The target was the large ribosomal subunit protein uL18 from Aquifex aeolicus. The site on it took in a helix rich in arginine and lysine, the face of a neighbouring β-sheet, and the adjoining loops.

Target sequence: MPRLKTRREKRLRRHKRIRKKVFGTPERPRLCVYRSLKHFYAQIIDDTIGHTLVSASTLDPEFEKITGKRGGKSIKDAEVVAEIIARRALEKGIKKVVFDRGGFKYHGKIKAFADKCREMGLEF

Starting nanobody: EVQLLESGGGEVQPGGSLRLSCAASGFTVSSYYMSWYRQAPGKQREWVSTINPDGNTYYAESVKGRFTISRDNAKNTLYLQMSSLRAEDTAVYYCAARKLEYSYIFGLIKPAPIYWGQGTLVTVKP

Folding the sequences together gives this model.
Amino acid sequence: MPRLKTRREKRLRRHKRIRKKVFGTPERPRLCVYRSLKHFYAQIIDDTIGHTLVSASTLDPEFEKITGKRGGKSIKDAEVVAEIIARRALEKGIKKVVFDRGGFKYHGKIKAFADKCREMGLEF
Amino acid sequence: EVQLLESGGGEVQPGGSLRLSCAASGFTVSSYYMSWYRQAPGKQREWVSTINPDGNTYYAESVKGRFTISRDNAKNTLYLQMSSLRAEDTAVYYCAARKLEYSYIFGLIKPAPIYWGQGTLVTVKP
Repeated sequence: MPRLKTRREKRLRRHKRIRKKVFGTPERPRLCVYRSLKHFYAQIIDDTIGHTLVSASTLDPEFEKITGKRGGKSIKDAEVVAEIIARRALEKGIKKVVFDRGGFKYHGKIKAFADKCREMGLEF
Repeated sequence: EVQLLESGGGEVQPGGSLRLSCAASGFTVSSYYMSWYRQAPGKQREWVSTINPDGNTYYAESVKGRFTISRDNAKNTLYLQMSSLRAEDTAVYYCAARKLEYSYIFGLIKPAPIYWGQGTLVTVKP
């Protein structure tokens, strides 16, 4: 019998399919998320040159300053990361993005992150 | 060794057309993200257009509807068909190639080199 695929393997396969449809340009860079058991990460990427323009995560010093802790995996923690990356993006004149859910389902932390980014002024 | 050689630049009247070529060696154009950039005198280099390995195309708003990016896999060559040219299109045009190699371990992106051509000058006369 074929081996059952792990949750990680299924997410990576979905992300590969998403990457075929989602491409960050300098005018509309790619807002991509990644979550692990303990952390949440976000990046805004110019795919034409493979360069991260802005990033934020639950390991960011600003996250610790806001929350009093290092790391986090809750919906509230994802929303703090969203506030940080959206502010940094807007300060660099980045307003329009294309969202890449990183192969994760669009609900829970991922949806909360996206909703907060829009609330902060990012367009996608 | 990766090499990109642009050609097809020159002088043209407003409203005219040019076709730029970028001959590639050391890799297959259909396996890379292929782009055109341009740099006008005294300005920063700006992105113009990209064709990805799947054949999807992307354009800067300033050229959308006037420029068409394409490739010929048999000749291993990237093209930019430019039409309805304007004075503001005057620039040195650069071909660029990048292989997409991303790692999402802990949200990190693995850098990949970008290769640049030498450029070809397009001048749109006033």

All structures and outcomes here were predicted by a model, and none was measured in the lab. Residues are numbered sequentially along each chain, not by an antibody scheme.

At the start, the binder's Tyr33, Thr50 and Tyr58 gathered around target Phe23, while framework Trp47 lay against target Thr25, Pro26 and Thr48. CDR3 spanned the helix and sheet, with Leu100 and Tyr102 against target Arg19. This design was the running best to begin with.

The first variant, R98L in CDR3, left predicted binding about the same. Arg98 had hydrogen-bonded to the backbone of target Asp47 and rested on Ile49 and Gly50, whereas leucine only grazed target Phe23 and Asp47. The pose shifted, and new contacts with target Arg8 and Leu12 may have offset the losses. The mutation was not kept.

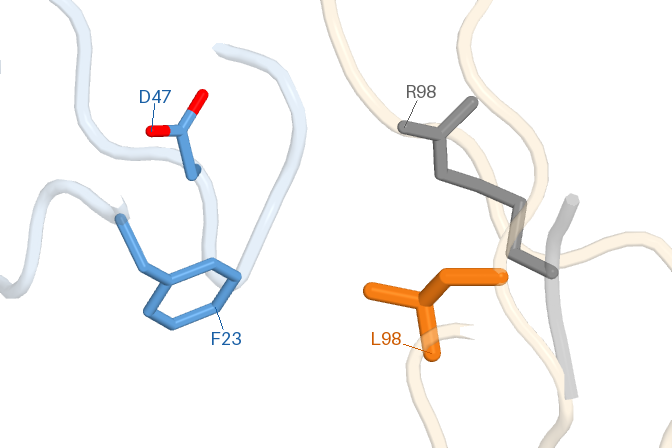
R98L beside target Phe23 and Asp47, with the old binder laid onto the new pose, the old side chain gray, the new one orange and target residues blue. The close-ups each come from a single predicted structure, whose polar contacts are dashed; a bond that most other predictions lack is treated as absent in the text.

Y59N in CDR2 made no real difference to the modelled interaction and was set aside. Tyrosine and asparagine both merely brushed target Glu27, so there was probably little to gain or lose.

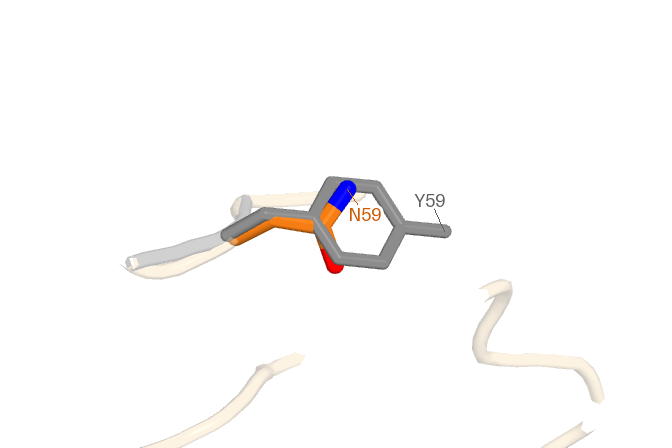
Y59N, with no target residue near enough to draw.

With T50L, also in CDR2, predicted binding was essentially unchanged. Leucine kept threonine's contact with target Phe23 and also reached Thr48. However, the binder moved, its Tyr33 left target Phe23, and its hydrogen bonds to target Thr48 and Glu27 disappeared as other contacts formed. It looked like an even trade, and Thr50 stayed.

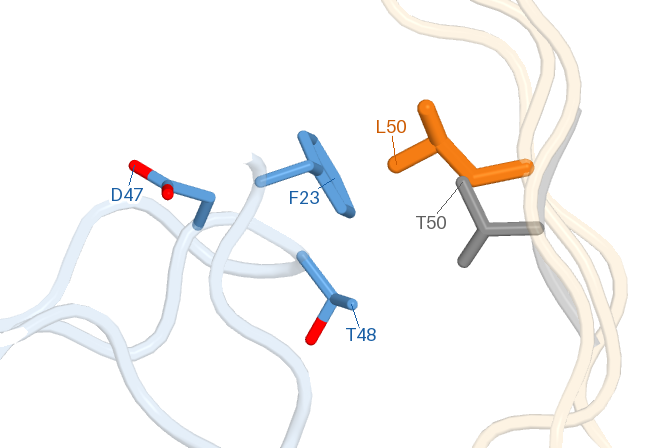
T50L with target Phe23, Asp47 and Thr48.

Combining T50Y, Y58E and L100E made the nanobody far less likely to bind, by the model. Thr50 and Tyr58 had sat against target Phe23, and Leu100 against target Arg19. The variant could not be placed reliably, leaving no new contacts to read. Crowding Phe23 or putting charge in place of nonpolar contact could have been responsible, but no single mutation could be blamed. All were dropped.

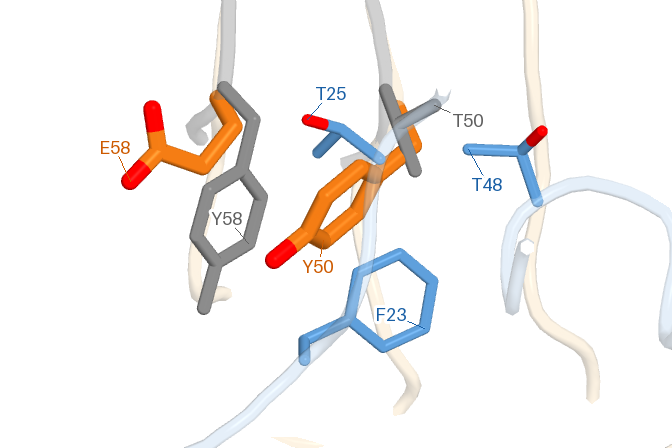
T50Y and Y58E with target Phe23, Thr25 and Thr48.

The CDR3 trio R98N, Y102H and F106I was predicted to bind about as well as the starting design, which remained the running best. Asn98 lacked arginine's hydrogen bond to target Asp47, and His102 only skimmed target Arg19, where tyrosine had packed. Ile106 kept the contact with target Tyr41 and added Tyr34. Either these changes mattered little or they cancelled.

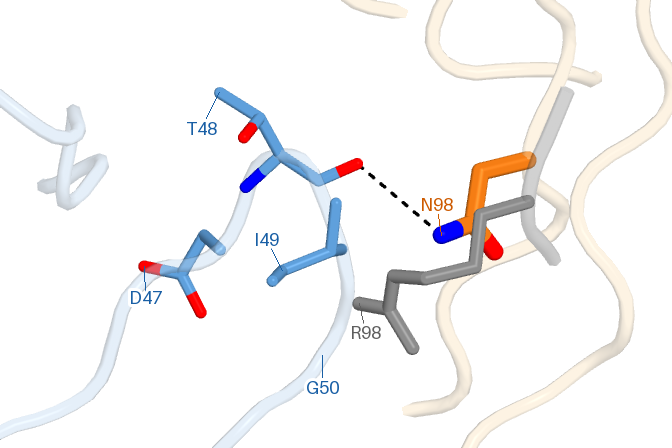
R98N with target Asp47, Thr48, Ile49 and Gly50.

G107F in CDR3 was predicted to improve binding. Glycine had offered a backbone hydrogen bond to target Gln43. Phenylalanine instead lay against Tyr34, Tyr41 and Gln43 on the target's sheet, its ring probably covering an aromatic patch that glycine could not. This variant became the running best.

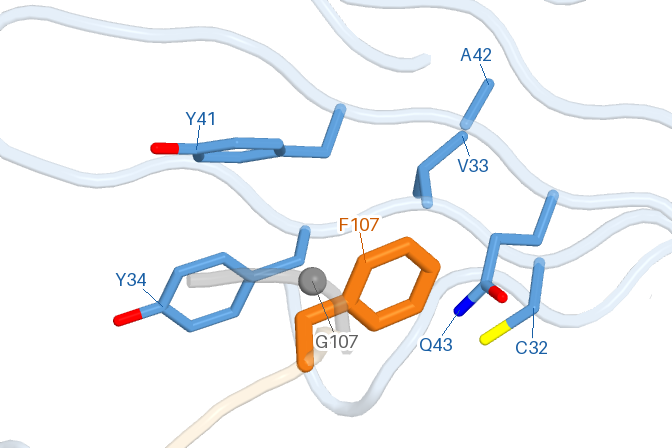
G107F with target residues including Tyr34, Tyr41 and Gln43.

On that background, N52I in CDR2 left the modelled interaction much as it was. Isoleucine leaned on target Phe23 as asparagine had, and a new hydrogen bond from binder Tyr33 to target Arg19 brought no evident benefit. The variant was not adopted.

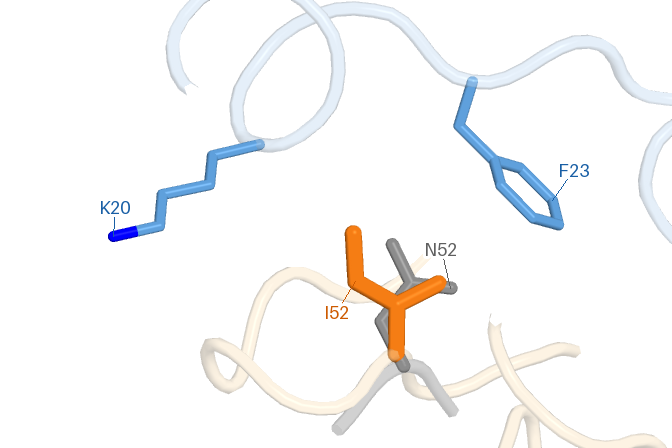
N52I with target Lys20 and Phe23.

When N52I came together with K99E and I105L in CDR3, the modelled interaction got stronger. Ile52 now extended beyond target Phe23 to Lys21 and Val22, and binder Tyr33 hydrogen-bonded to both the backbone and side chain of target Arg19. Position 99 had no lasting target contact either way, and Leu105 touched target Arg8 less than isoleucine had. Exchanging lysine for glutamate may have suited this basic surface at a distance. Still, N52I alone had been neutral and the others were not isolated, so the gain belonged to the set, which entered the running best together.

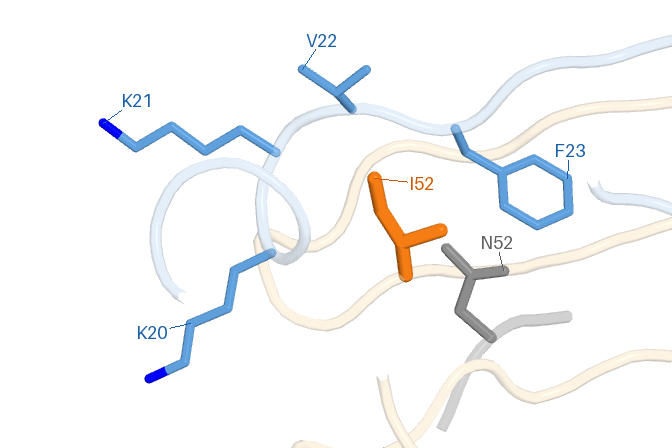
N52I with target Lys20, Lys21, Val22 and Phe23.

Predicted binding held steady with S103V in CDR3. Serine had lightly touched Arg11, Leu12 and His15 on the target's helix, while valine found no consistent partner. Binder Tyr102 gained contacts with target Arg19 and Arg30, but binder Ile109 came off target Ile45, perhaps balancing them. Serine was retained.

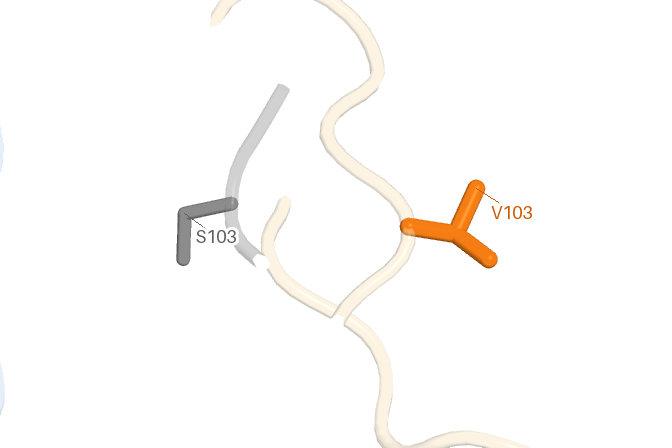
S103V, with the old binder laid onto the new pose and no target residue near enough to draw.

The F106L variant was about as likely to bind as the running best, by the model, and was not kept. Phenylalanine had rested on target Tyr41, and leucine made no stable contact, suggesting that this ring contributed little.

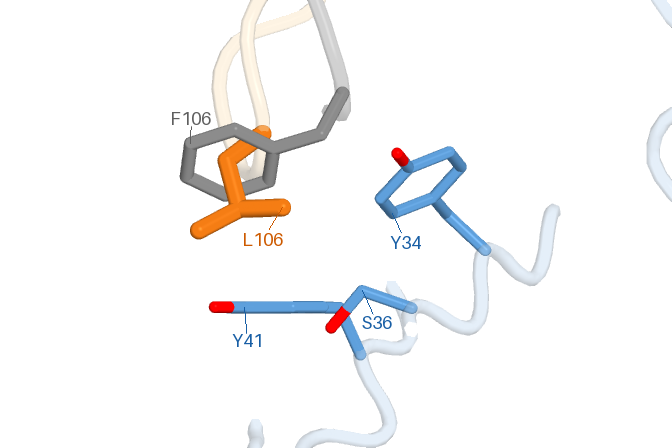
F106L with target Tyr34, Ser36 and Tyr41.

S103L had no appreciable effect on predicted binding. Leucine exchanged serine's glancing helix contacts for equally faint ones with target His15 and Tyr34. The larger nonpolar side chain apparently found no pocket, and the running best stood.

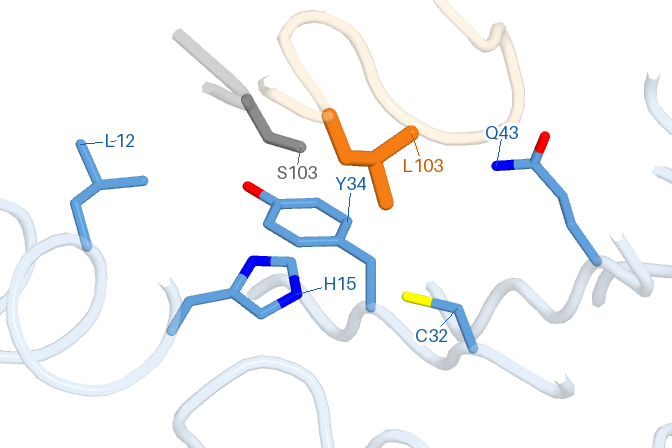
S103L with target Leu12, His15, Cys32, Tyr34 and Gln43.

P111E in CDR3 improved predicted binding. Proline had simply rested on target Gly50. Glutamate kept that contact and formed salt bridges with target Arg19 and Arg30, which presumably outweighed its nearness to the target's acidic Asp47. Binder Arg98 also gained a salt bridge with that aspartate, though it came close to the like-charged target Arg19, and binder Tyr102 hydrogen-bonded to target His15. The mutation was carried forward.

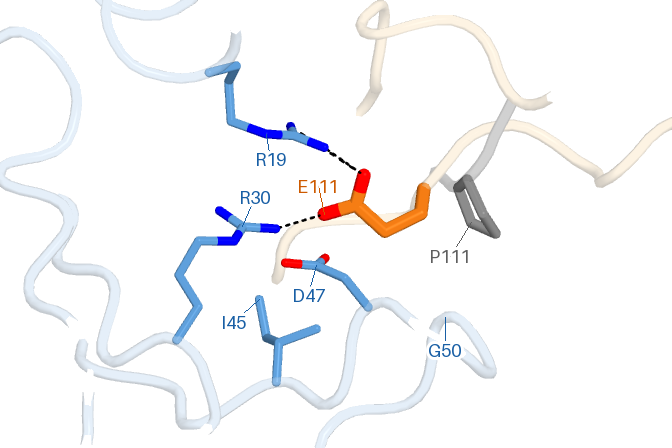
P111E with target Arg19, Arg30, Ile45, Asp47 and Gly50.

Together, Y104E, F106R and I109G in CDR3 were predicted to impair binding. Glu104 replaced tyrosine's hydrogen bond to target Arg11 with salt bridges to Arg8 and Arg11. Arg106 reached target Gln43, Ile45, Gly50 and Thr52, whereas phenylalanine by then had no steady partner. Gly109, however, lost isoleucine's packing against target Cys32 and Gln43 and the backbone hydrogen bond to Gln43. Binder Leu108 and Tyr102 also let go of target Gln43 and His15, respectively. A looser loop on the sheet may have cost more than the new contacts repaid, although the mutations were not separated. None was kept.

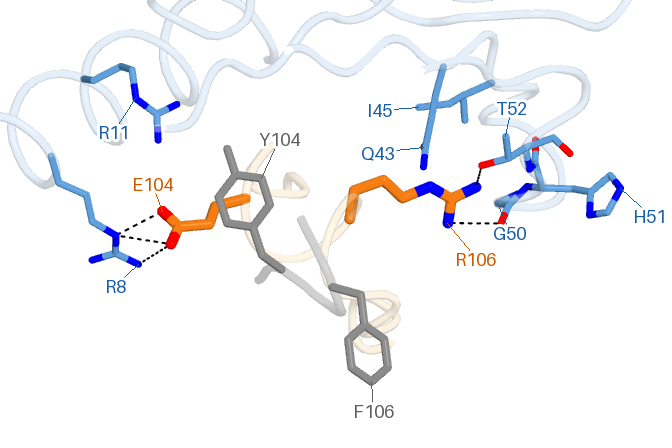
Y104E and F106R with target residues including Arg8, Arg11, Gln43, Ile45 and Thr52, with the old binder laid onto the new pose.

The modelled interaction got weaker with E111D. Glutamate had bridged target Arg19 and Arg30, but aspartate held no steady contact, and the salt bridge from binder Arg98 to target Asp47 went too. The charge was the same, so being one methylene shorter probably left it out of reach. Glu111 stayed.

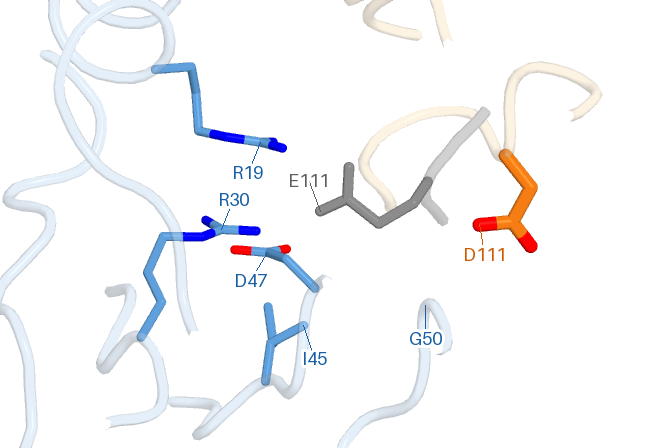
E111D with target Arg19, Arg30, Ile45, Asp47 and Gly50.

I52Y sharply reduced predicted binding and was rejected. Isoleucine had fitted against target Lys21 and Phe23, but with tyrosine the model found no dependable arrangement of the complex. Since both asparagine and isoleucine had been accommodated, the ring may have been too bulky, though there were no contacts to confirm it.

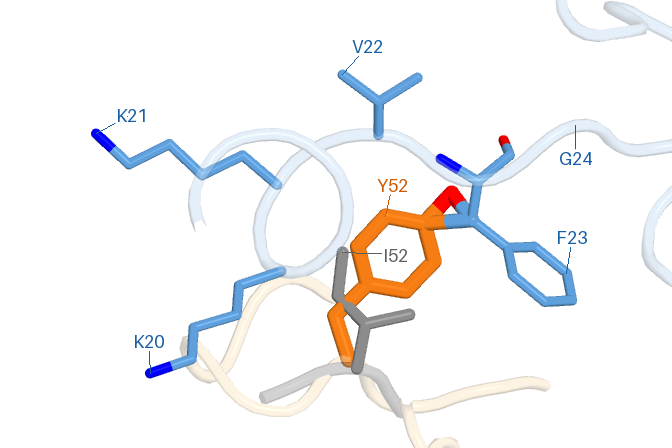
I52Y with target Lys20, Lys21, Val22, Phe23 and Gly24.

The best design overall carried N52I, K99E, I105L, G107F and P111E, and by the model it was far more likely to bind than the starting nanobody.

Final sequence: EVQLLESGGGEVQPGGSLRLSCAASGFTVSSYYMSWYRQAPGKQREWVSTIIPDGNTYYAESVKGRFTISRDNAKNTLYLQMSSLRAEDTAVYYCAARELEYSYLFFLIKEAPIYWGQGTLVTVKP

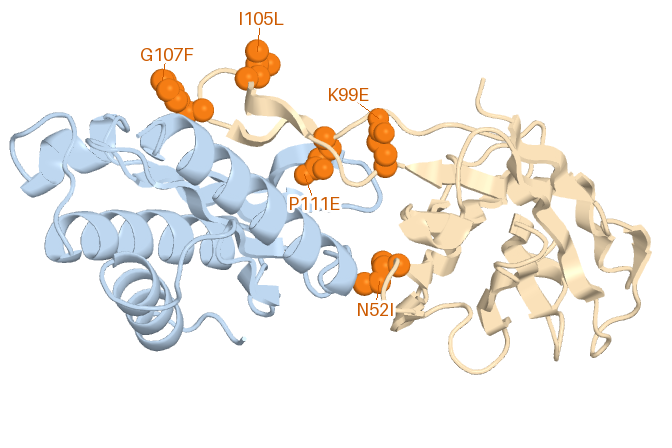
The whole final complex, with the target pale blue, the binder pale orange and side chains that differ from the start as orange spheres.

The predictions favored a binder that held three parts of this target. Around target Phe23, they favored a snug surround of binder Tyr33, Thr50, Ile52 and Tyr58, with a modestly sized side chain at 52. On the sheet, they favored an aromatic ring at binder position 107 against target Tyr41, probably supported by binder Leu108 and Ile109 at target Gln43. At target Arg19 and Arg30, they favored an acid with glutamate's reach at binder position 111. The single substitutions tried at binder positions 59, 103 and 106 mattered little. The changes to avoid, by the model, were tyrosine at 52, aspartate at 111, and two combinations: added bulk and negative charge around target Phe23 and Arg19, and new charges at binder positions 104 and 106 together with glycine at 109.